The target is a ribosomal subunit interface protein from an unclassified Hyphomonas.

Target sequence: MHIQINTDENVEGSEELSAHISTEIHTRLDRYSEHISRIEVHLSDGNADKSGAHDKRCLIEARIEGRQPEVASDEADTLEGAWSGAAKKLQHVLETTLGKRNHVKGAETIRTGEL

Starting nanobody, numbered sequentially along the chain: EVQLQASGGGLVQAGGSLRLSCAASGRGFSDYTVAWFRQAPGKEREFVTAISGNGGSTSYTDSVKGRFTISRDNAKNTVYLEMNSLKPEDTAVYYCATSRWKLLRLLQYEQAYDYWGQGTQVTVSS

The two are predicted to dock like this:
């Protein structure tokens, strides 16, 4: 599963931010990773200069093998809030779309298979 | 912050024409991409066409290309959809919506749009 982080001109990107988001997305969506070829995370700040609430935005596109992409978006007062909210919505969409195919994943965490 | 009103729908015979309007209130309309989506009974809402804020870029779904034309008049805060050679398959509720995302590939997704107008019904009889 390949994860790409894209920022617009109003969002200060960094290797640390990209690594943080990529790690969190991978952790949250790993159980779908065999179905997902690519995740694109788009971050935007619509009113970077002066405006008030909910000016940070995130849209996440998940490209799924043999299916149309699944997309989720959110906005918040912070970049963290925006991408975390979008990721949560995307996880819910994927659970609805793909969760039936991964029905037995919970059984693999039974203690007979643990460390 | 942006309010949209779609109008111009109606009943028309196949092969006919209609012109839809999407009038906006609020500031900064020329900064927004505007799109038309449509929803036929029992189907999911689908992308039809979009126009960039300055009108320099347009996009059309394949089924309407060559028949539909999107345009905008930023002095009137209005976007138009001219629909020609209408088919029964074009029967739907048509919605206009605005987005501040600039990447054209994202504009086909409903999740990219923040403000939606009420729909206007287009019915094409055979």
């Amino acid at each position: 599963m390949h994860i790409q982080i894209n920022t617009d001109e109003n969002v200060e990107g960094s290797e640390e931010l990209s690594a943080h988001i990529s790690t969190e997305i991978h952790t949250r969506l790993d159980r779908y990773s065999e179905h997902i070829s690519r995740i694109e995370v788009h971050l935007s700040d619509g009113n970077a200069d002066k405006s008030g609430a909910h000016d940070k935005r995130c849209l996440i596109e998940a490209r799924i093998e043999g299916r149309q992409p699944e997309v989720a978006s959110d906005e918040a007062d912070t970049l963290e809030g925006a991408w975390s909210g979008a990721a949560k919505k995307l996880q819910h969409v994927l659970e609805t779309t793909l969760g039936k195919r991964n029905h037995v994943k919970g059984a693999e965490t039974i203690r007979t298979g643990e460390l | 912050e942006v309010q949209l009103q779609a109008s111009g729908g109606g009943l028309v015979q196949a092969g006919g024409s209609l012109r839809l309007s999407c009038a906006a209130s609020g500031r900064g309309f020329s900064d927004y991409t505007v799109a038309w989506f449509r929803q036929a009974p029992g189907k999911e809402r689908e992308f039809v066409t979009a126009i960039s804020g300055n009108g320099g870029s347009t996009s059309y779904t394949d089924s309407v290309k060559g028949r539909f034309t999107i345009s905008r008049d930023n002095a009137k805060n209005t976007v138009y959809l001219e629909m020609n050679s209408l088919k029964p398959e074009d029967t739907a509720v048509y919605y206009c919506a605005t987005s501040r995302w600039k990447l054209l590939r994202l504009l086909q997704y409903e999740q990219a749009y923040d403000y939606w107008g009420q729909g206007t019904q287009v019915t094409v009889s055979s």

All structures and effects on binding described here are computed estimates, and none has been tested by experiment.

Consider first R100K/D114E, in the binder's CDR3. R100 rests against the target's R57, while D114 forms a salt bridge with R57 and lies near the like-charged target residue E75. The candidate is predicted to leave binding essentially unchanged, so the starting design remains the running best. K100 still lies against R57 and E114 keeps the salt bridge, as suits two substitutions that conserve charge.

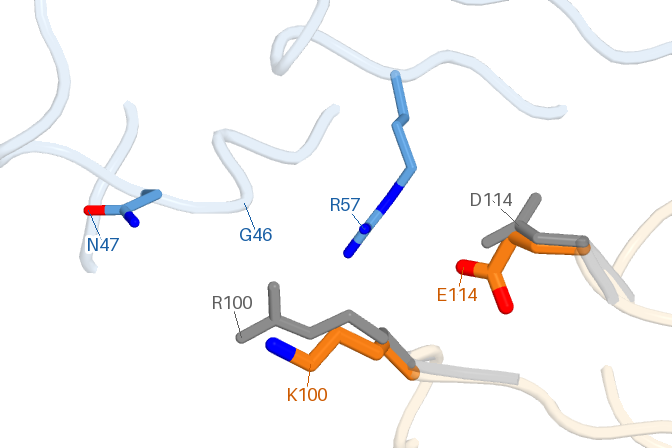
R100K/D114E beside target G46, N47 and R57, with old side chains in gray, new ones in orange and target residues in blue. Throughout, dashed lines are the polar contacts of just the one model drawn; the text goes by what most predictions agree on, which may be fewer bonds.

G53S/L103N alters the binder's G53, a CDR2 residue with no stable target contact, and L103, a CDR3 residue that grazes the target's H42. Its predicted effect on binding is negligible, and it is set aside. Neither new residue holds a contact, which suggests that the leucine's touch on H42 contributes little.

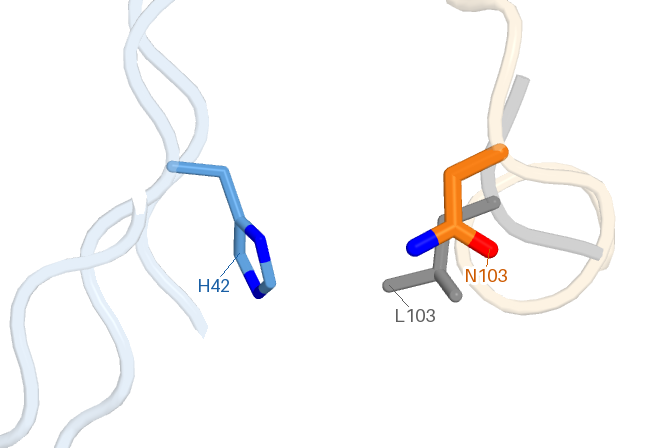
L103N near target H42.

L103M/Y109I pairs another mutation at 103 with one at the binder's Y109, also in CDR3, which hydrogen-bonds to target E61 and lies against E61 and V71. Predicted binding falls sharply, and the model finds no reliable placement for the binder. Since position 103 has tolerated asparagine, Y109I is the likelier cause: isoleucine has neither the hydroxyl to engage E61 nor the reach of an aromatic ring.

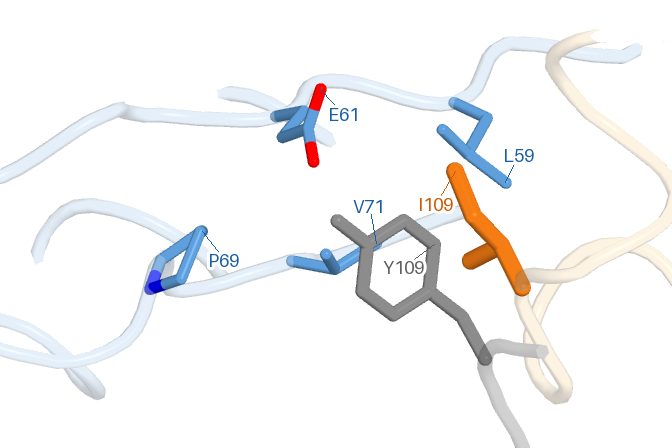
Y109I among target L59, E61, P69 and V71.

R100K/W101S repeats the lysine beside target R57 and replaces the binder's W101, which spreads over the target strand residues H42, L43, S44, R57, C58 and L59. Compared with the running best, it is predicted to reduce affinity greatly, and no dependable complex emerges. R100K was tolerated earlier, so suspicion falls on W101S, as a small serine cannot cover the surface that the indole ring does.

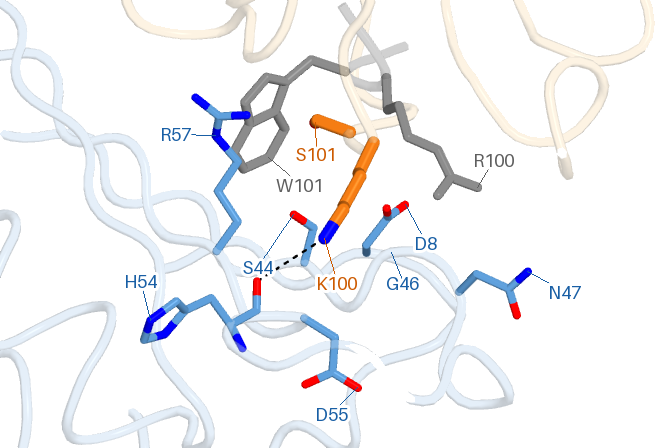
R100K/W101S with target D8, S44, G46, N47, H54, D55 and R57.

Next comes G53S/Y113M, at binder positions in CDR2 and CDR3 that have no persistent contact with the target. It is predicted to help binding greatly and becomes the running best. Neither S53 nor M113 gains a stable contact, so the contacts do not explain the improvement. G53S brought no gain alongside L103N, which hints at an effect of position 113 on the loop's shape, but neither mutation is tested alone.

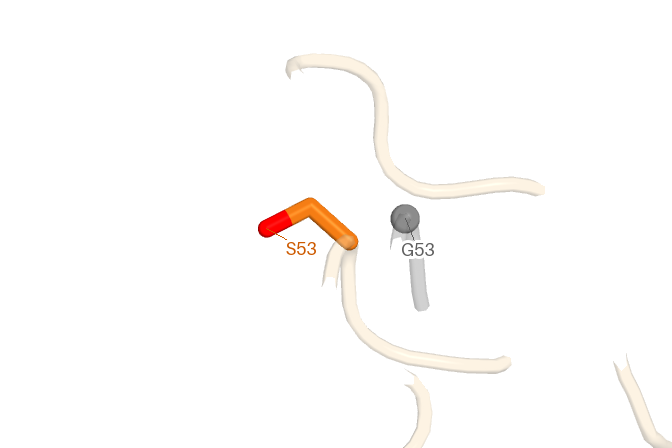
G53S, with no target residue close enough to be drawn.

In G28D/R100D, the binder's G28, in CDR1, starts out brushing target D49, while R100 now lies against target A48 and R57 despite sharing the latter's charge. Relative to the running best, this candidate lowers predicted binding and is dropped. D28 has no stable contact, and D100 only skims target G46, N47 and R57. Although aspartate complements R57 in charge, it may be too short to pack there; an acid near D49 could also contribute.

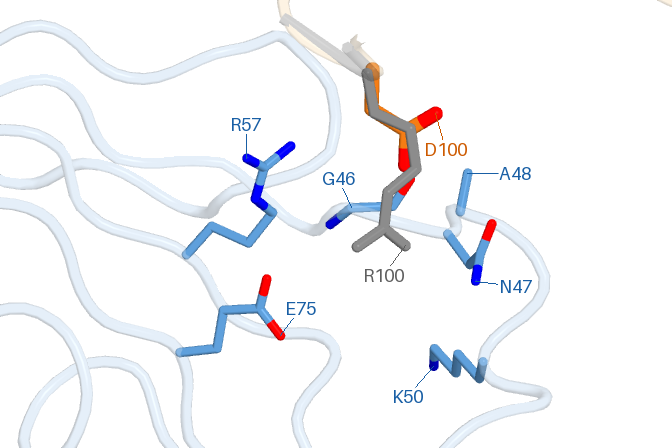
R100D with target G46, N47, A48, K50, R57 and E75.

Q111E/M113L involves the binder's M113, which has no stable contact, and Q111, which rests on target V71, hydrogen-bonds to its backbone, and makes a backbone hydrogen bond with target S73. Predicted binding stays where it is, and the running best stands. E111 loses the bond to V71 but retains the packing and the bond to S73, so the lost bond appears dispensable. L113, like methionine, stays off the target.

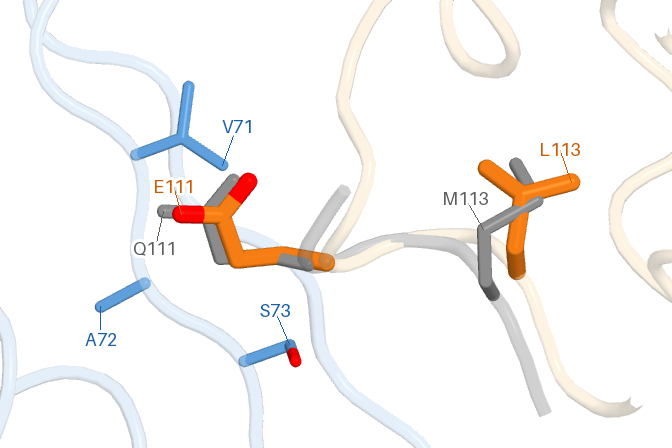
Q111E/M113L near target V71, A72 and S73.

R27H/Y109D replaces the binder's R27, a CDR1 residue lying against target D49, and Y109, the partner of target E61 and V71. Compared with the running best, it is expected to reduce affinity severely, leaving no credible pose. Aspartate would remove the ring and bring a negative charge toward E61. R27H may share the blame, but the similar result with isoleucine suggests that the tyrosine itself matters.

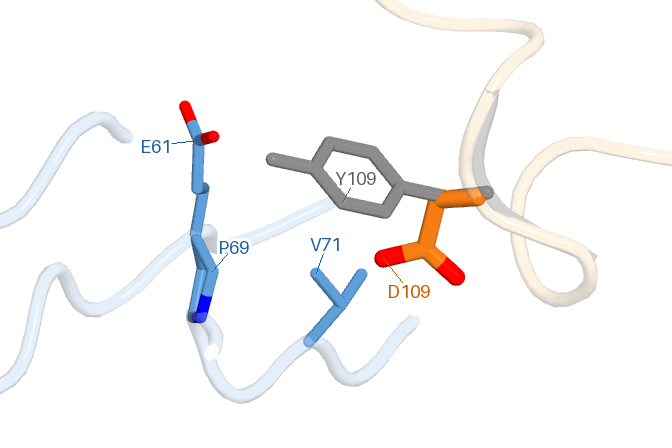
Y109D laid onto the earlier design's pose, with target E61, P69 and V71.

Now take R100I/A112I, in which the binder's R100 lies against target A48 and R57, and A112, also in CDR3, lightly touches target L59. The candidate is predicted to hurt binding badly. I100 keeps only the contact with R57, I112 packs against L59, and the neighboring Q111 loses its backbone hydrogen bond with target S73. A bulkier residue at 112 may displace this stretch of the loop, though the loss of arginine could matter as well.

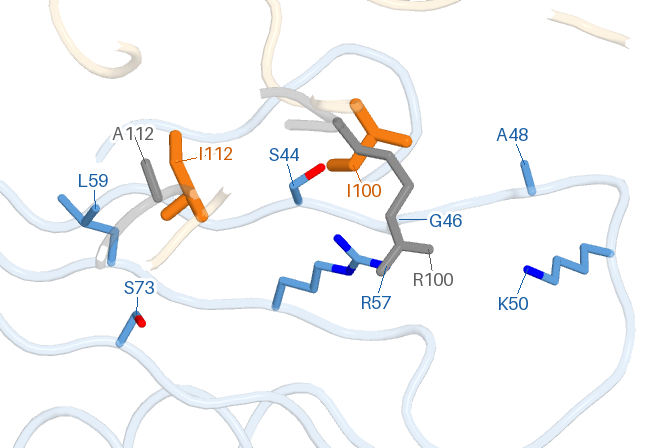
R100I/A112I with target S44, G46, A48, K50, R57, L59 and S73.

R100D/A112V changes the same binder residues, R100 at target A48 and R57 and A112 at target L59. Its predicted effect is a large loss of binding. D100 makes only glancing contact with target G46, K50 and R57, while V112 presses against L59. The loss exceeds that of G28D/R100D, which suggests that a branched residue at 112 carries its own cost despite the added hydrophobic contact.

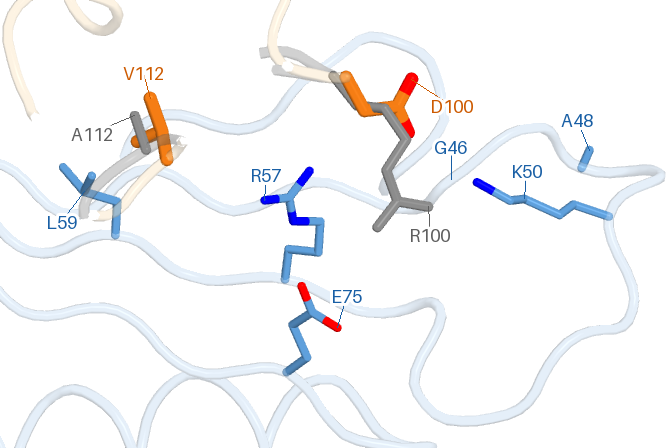
R100D/A112V with target G46, A48, K50, R57, L59 and E75.

Y32S/Y115K removes two binder tyrosines: Y32, in CDR1, grazes target A48 and D49, and Y115, in CDR3, leans on target K50. Predicted binding holds level, and the candidate is not retained. Neither new residue keeps a stable contact, and the binder's R100 also comes away from A48. This part of the target therefore seems to contribute little.

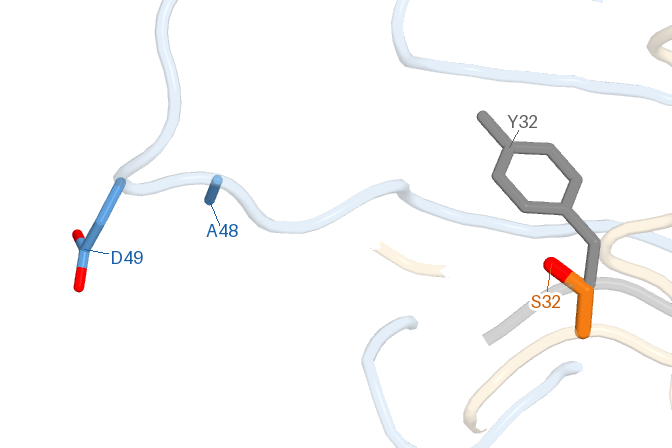
Y32S near target A48 and D49.

L103N/D114N returns to the binder's L103, which brushes target H42, and D114, which pairs with target R57 but sits close to the acidic E75. Compared with the running best, it is predicted to enhance affinity, and both mutations are carried forward. N103 has no stable contact, while N114 gives up the salt bridge and hydrogen-bonds to E75. L103N brought no gain earlier, so D114N is the more probable source, although it is not isolated. A neutral amide can donate a hydrogen bond to E75, which neither the aspartate nor the glutamate tried here does, and this may outweigh the lost ion pair.

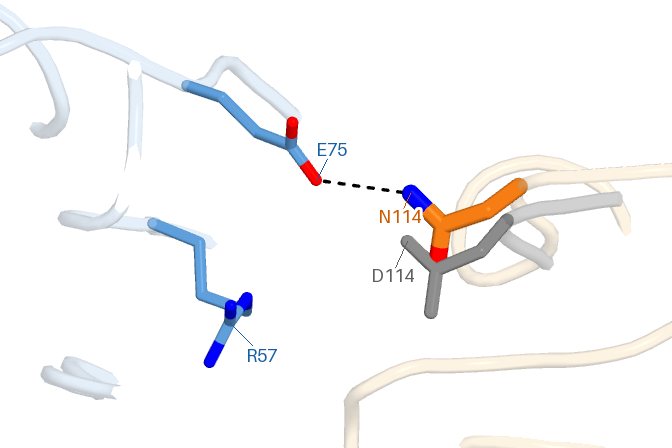
D114N with target R57 and E75.

Consider W101S/Y115N, which replaces the binder's W101, lying across target H42 to S44 and R57 to L59, and Y115, which now has no stable contact. It is predicted to weaken binding greatly. Neither new residue holds on to the target, the binder shifts, and its R100 moves away from R57. Both candidates containing W101S thus fare very poorly, consistent with the tryptophan anchoring the loop.

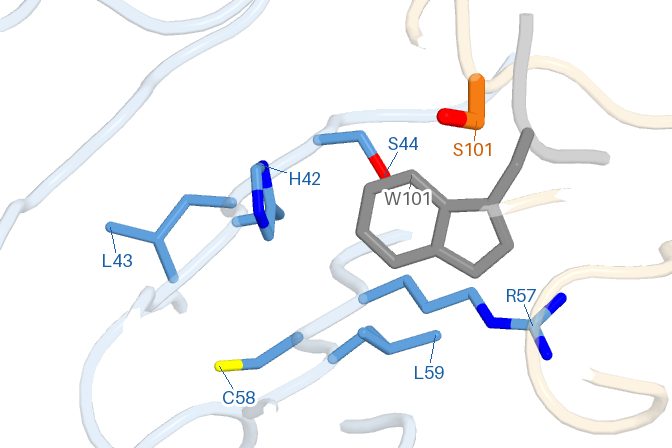
W101S with target H42, L43, S44, R57, C58 and L59.

R105Y/Q111E alters the binder's R105, a CDR3 residue that forms salt bridges with target E40 and E61 near the like-charged R63, and Q111, which contacts target V71 and S73. Relative to the running best, it does essentially nothing to predicted binding and is not adopted. Y105 hydrogen-bonds to E61 and R63 and lies against E61, while E111 preserves the glutamine's contacts. The new bonds and the relief of repulsion from R63 plausibly offset the lost salt bridges.

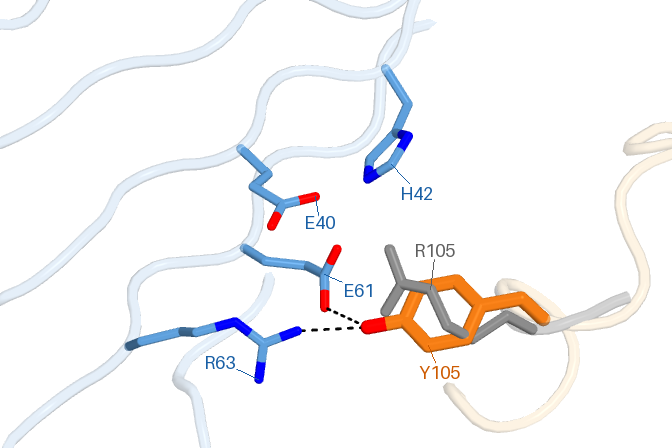
R105Y with target E40, H42, E61 and R63.

Y32H/Y115V changes two binder tyrosines that have no stable target contact in the running best. Predicted binding stays about the same, and the running best is kept. H32 and V115 also remain clear of the target, in keeping with the earlier tolerance at these positions.

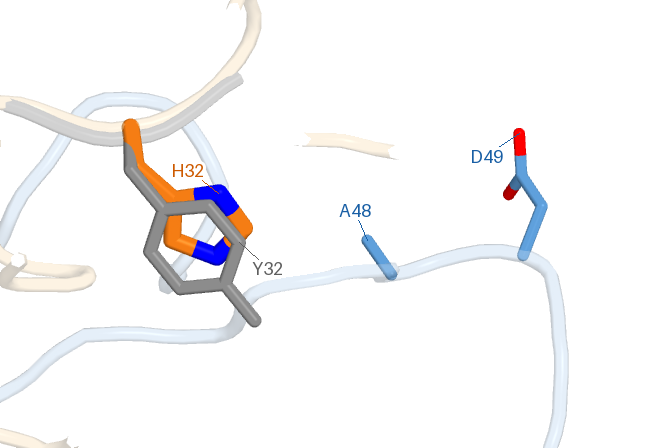
Y32H near target A48 and D49.

The best design overall therefore carries G53S/L103N/Y113M/D114N. It is predicted to bind much better than the starting nanobody, and its interface is modeled with confidence.

Final sequence: EVQLQASGGGLVQAGGSLRLSCAASGRGFSDYTVAWFRQAPGKEREFVTAISSNGGSTSYTDSVKGRFTISRDNAKNTVYLEMNSLKPEDTAVYYCATSRWKNLRLLQYEQAMNYWGQGTQVTVSS

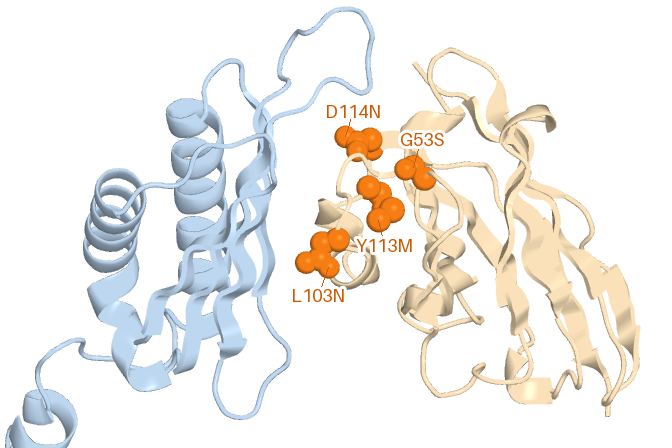
The final complex, with the target in pale blue, the binder in pale orange and the side chains that differ from the start as orange spheres.

Against this target, the predictions favor a CDR3 laid across the strands, with tryptophan at 101 covering target H42 to S44 and R57 to L59, and tyrosine at 109 engaging target E61 and V71. At binder position 100 they favor a long, basic side chain; in the final model, R100 lies against target R57 and forms a salt bridge with E75. At 114 they lean toward a neutral hydrogen-bond donor facing E75. Position 105 accepts arginine or tyrosine, both able to engage E61, and 111 accepts glutamine or glutamate, both preserving the packing on V71 and the backbone bond with S73. The binder's K102, paired with target E9, and L106, against target H42, complete the modeled interface but are never varied.

The predictions also favor keeping S53 with methionine or leucine at 113, for reasons the contacts do not reveal, while binder positions 32, 103 and 115 appear permissive. They disfavor candidates that give up the aromatic rings at 101 or 109, put aspartate or isoleucine at 100, or replace the small A112 with a branched residue, bearing in mind that each of these changes is assessed alongside another.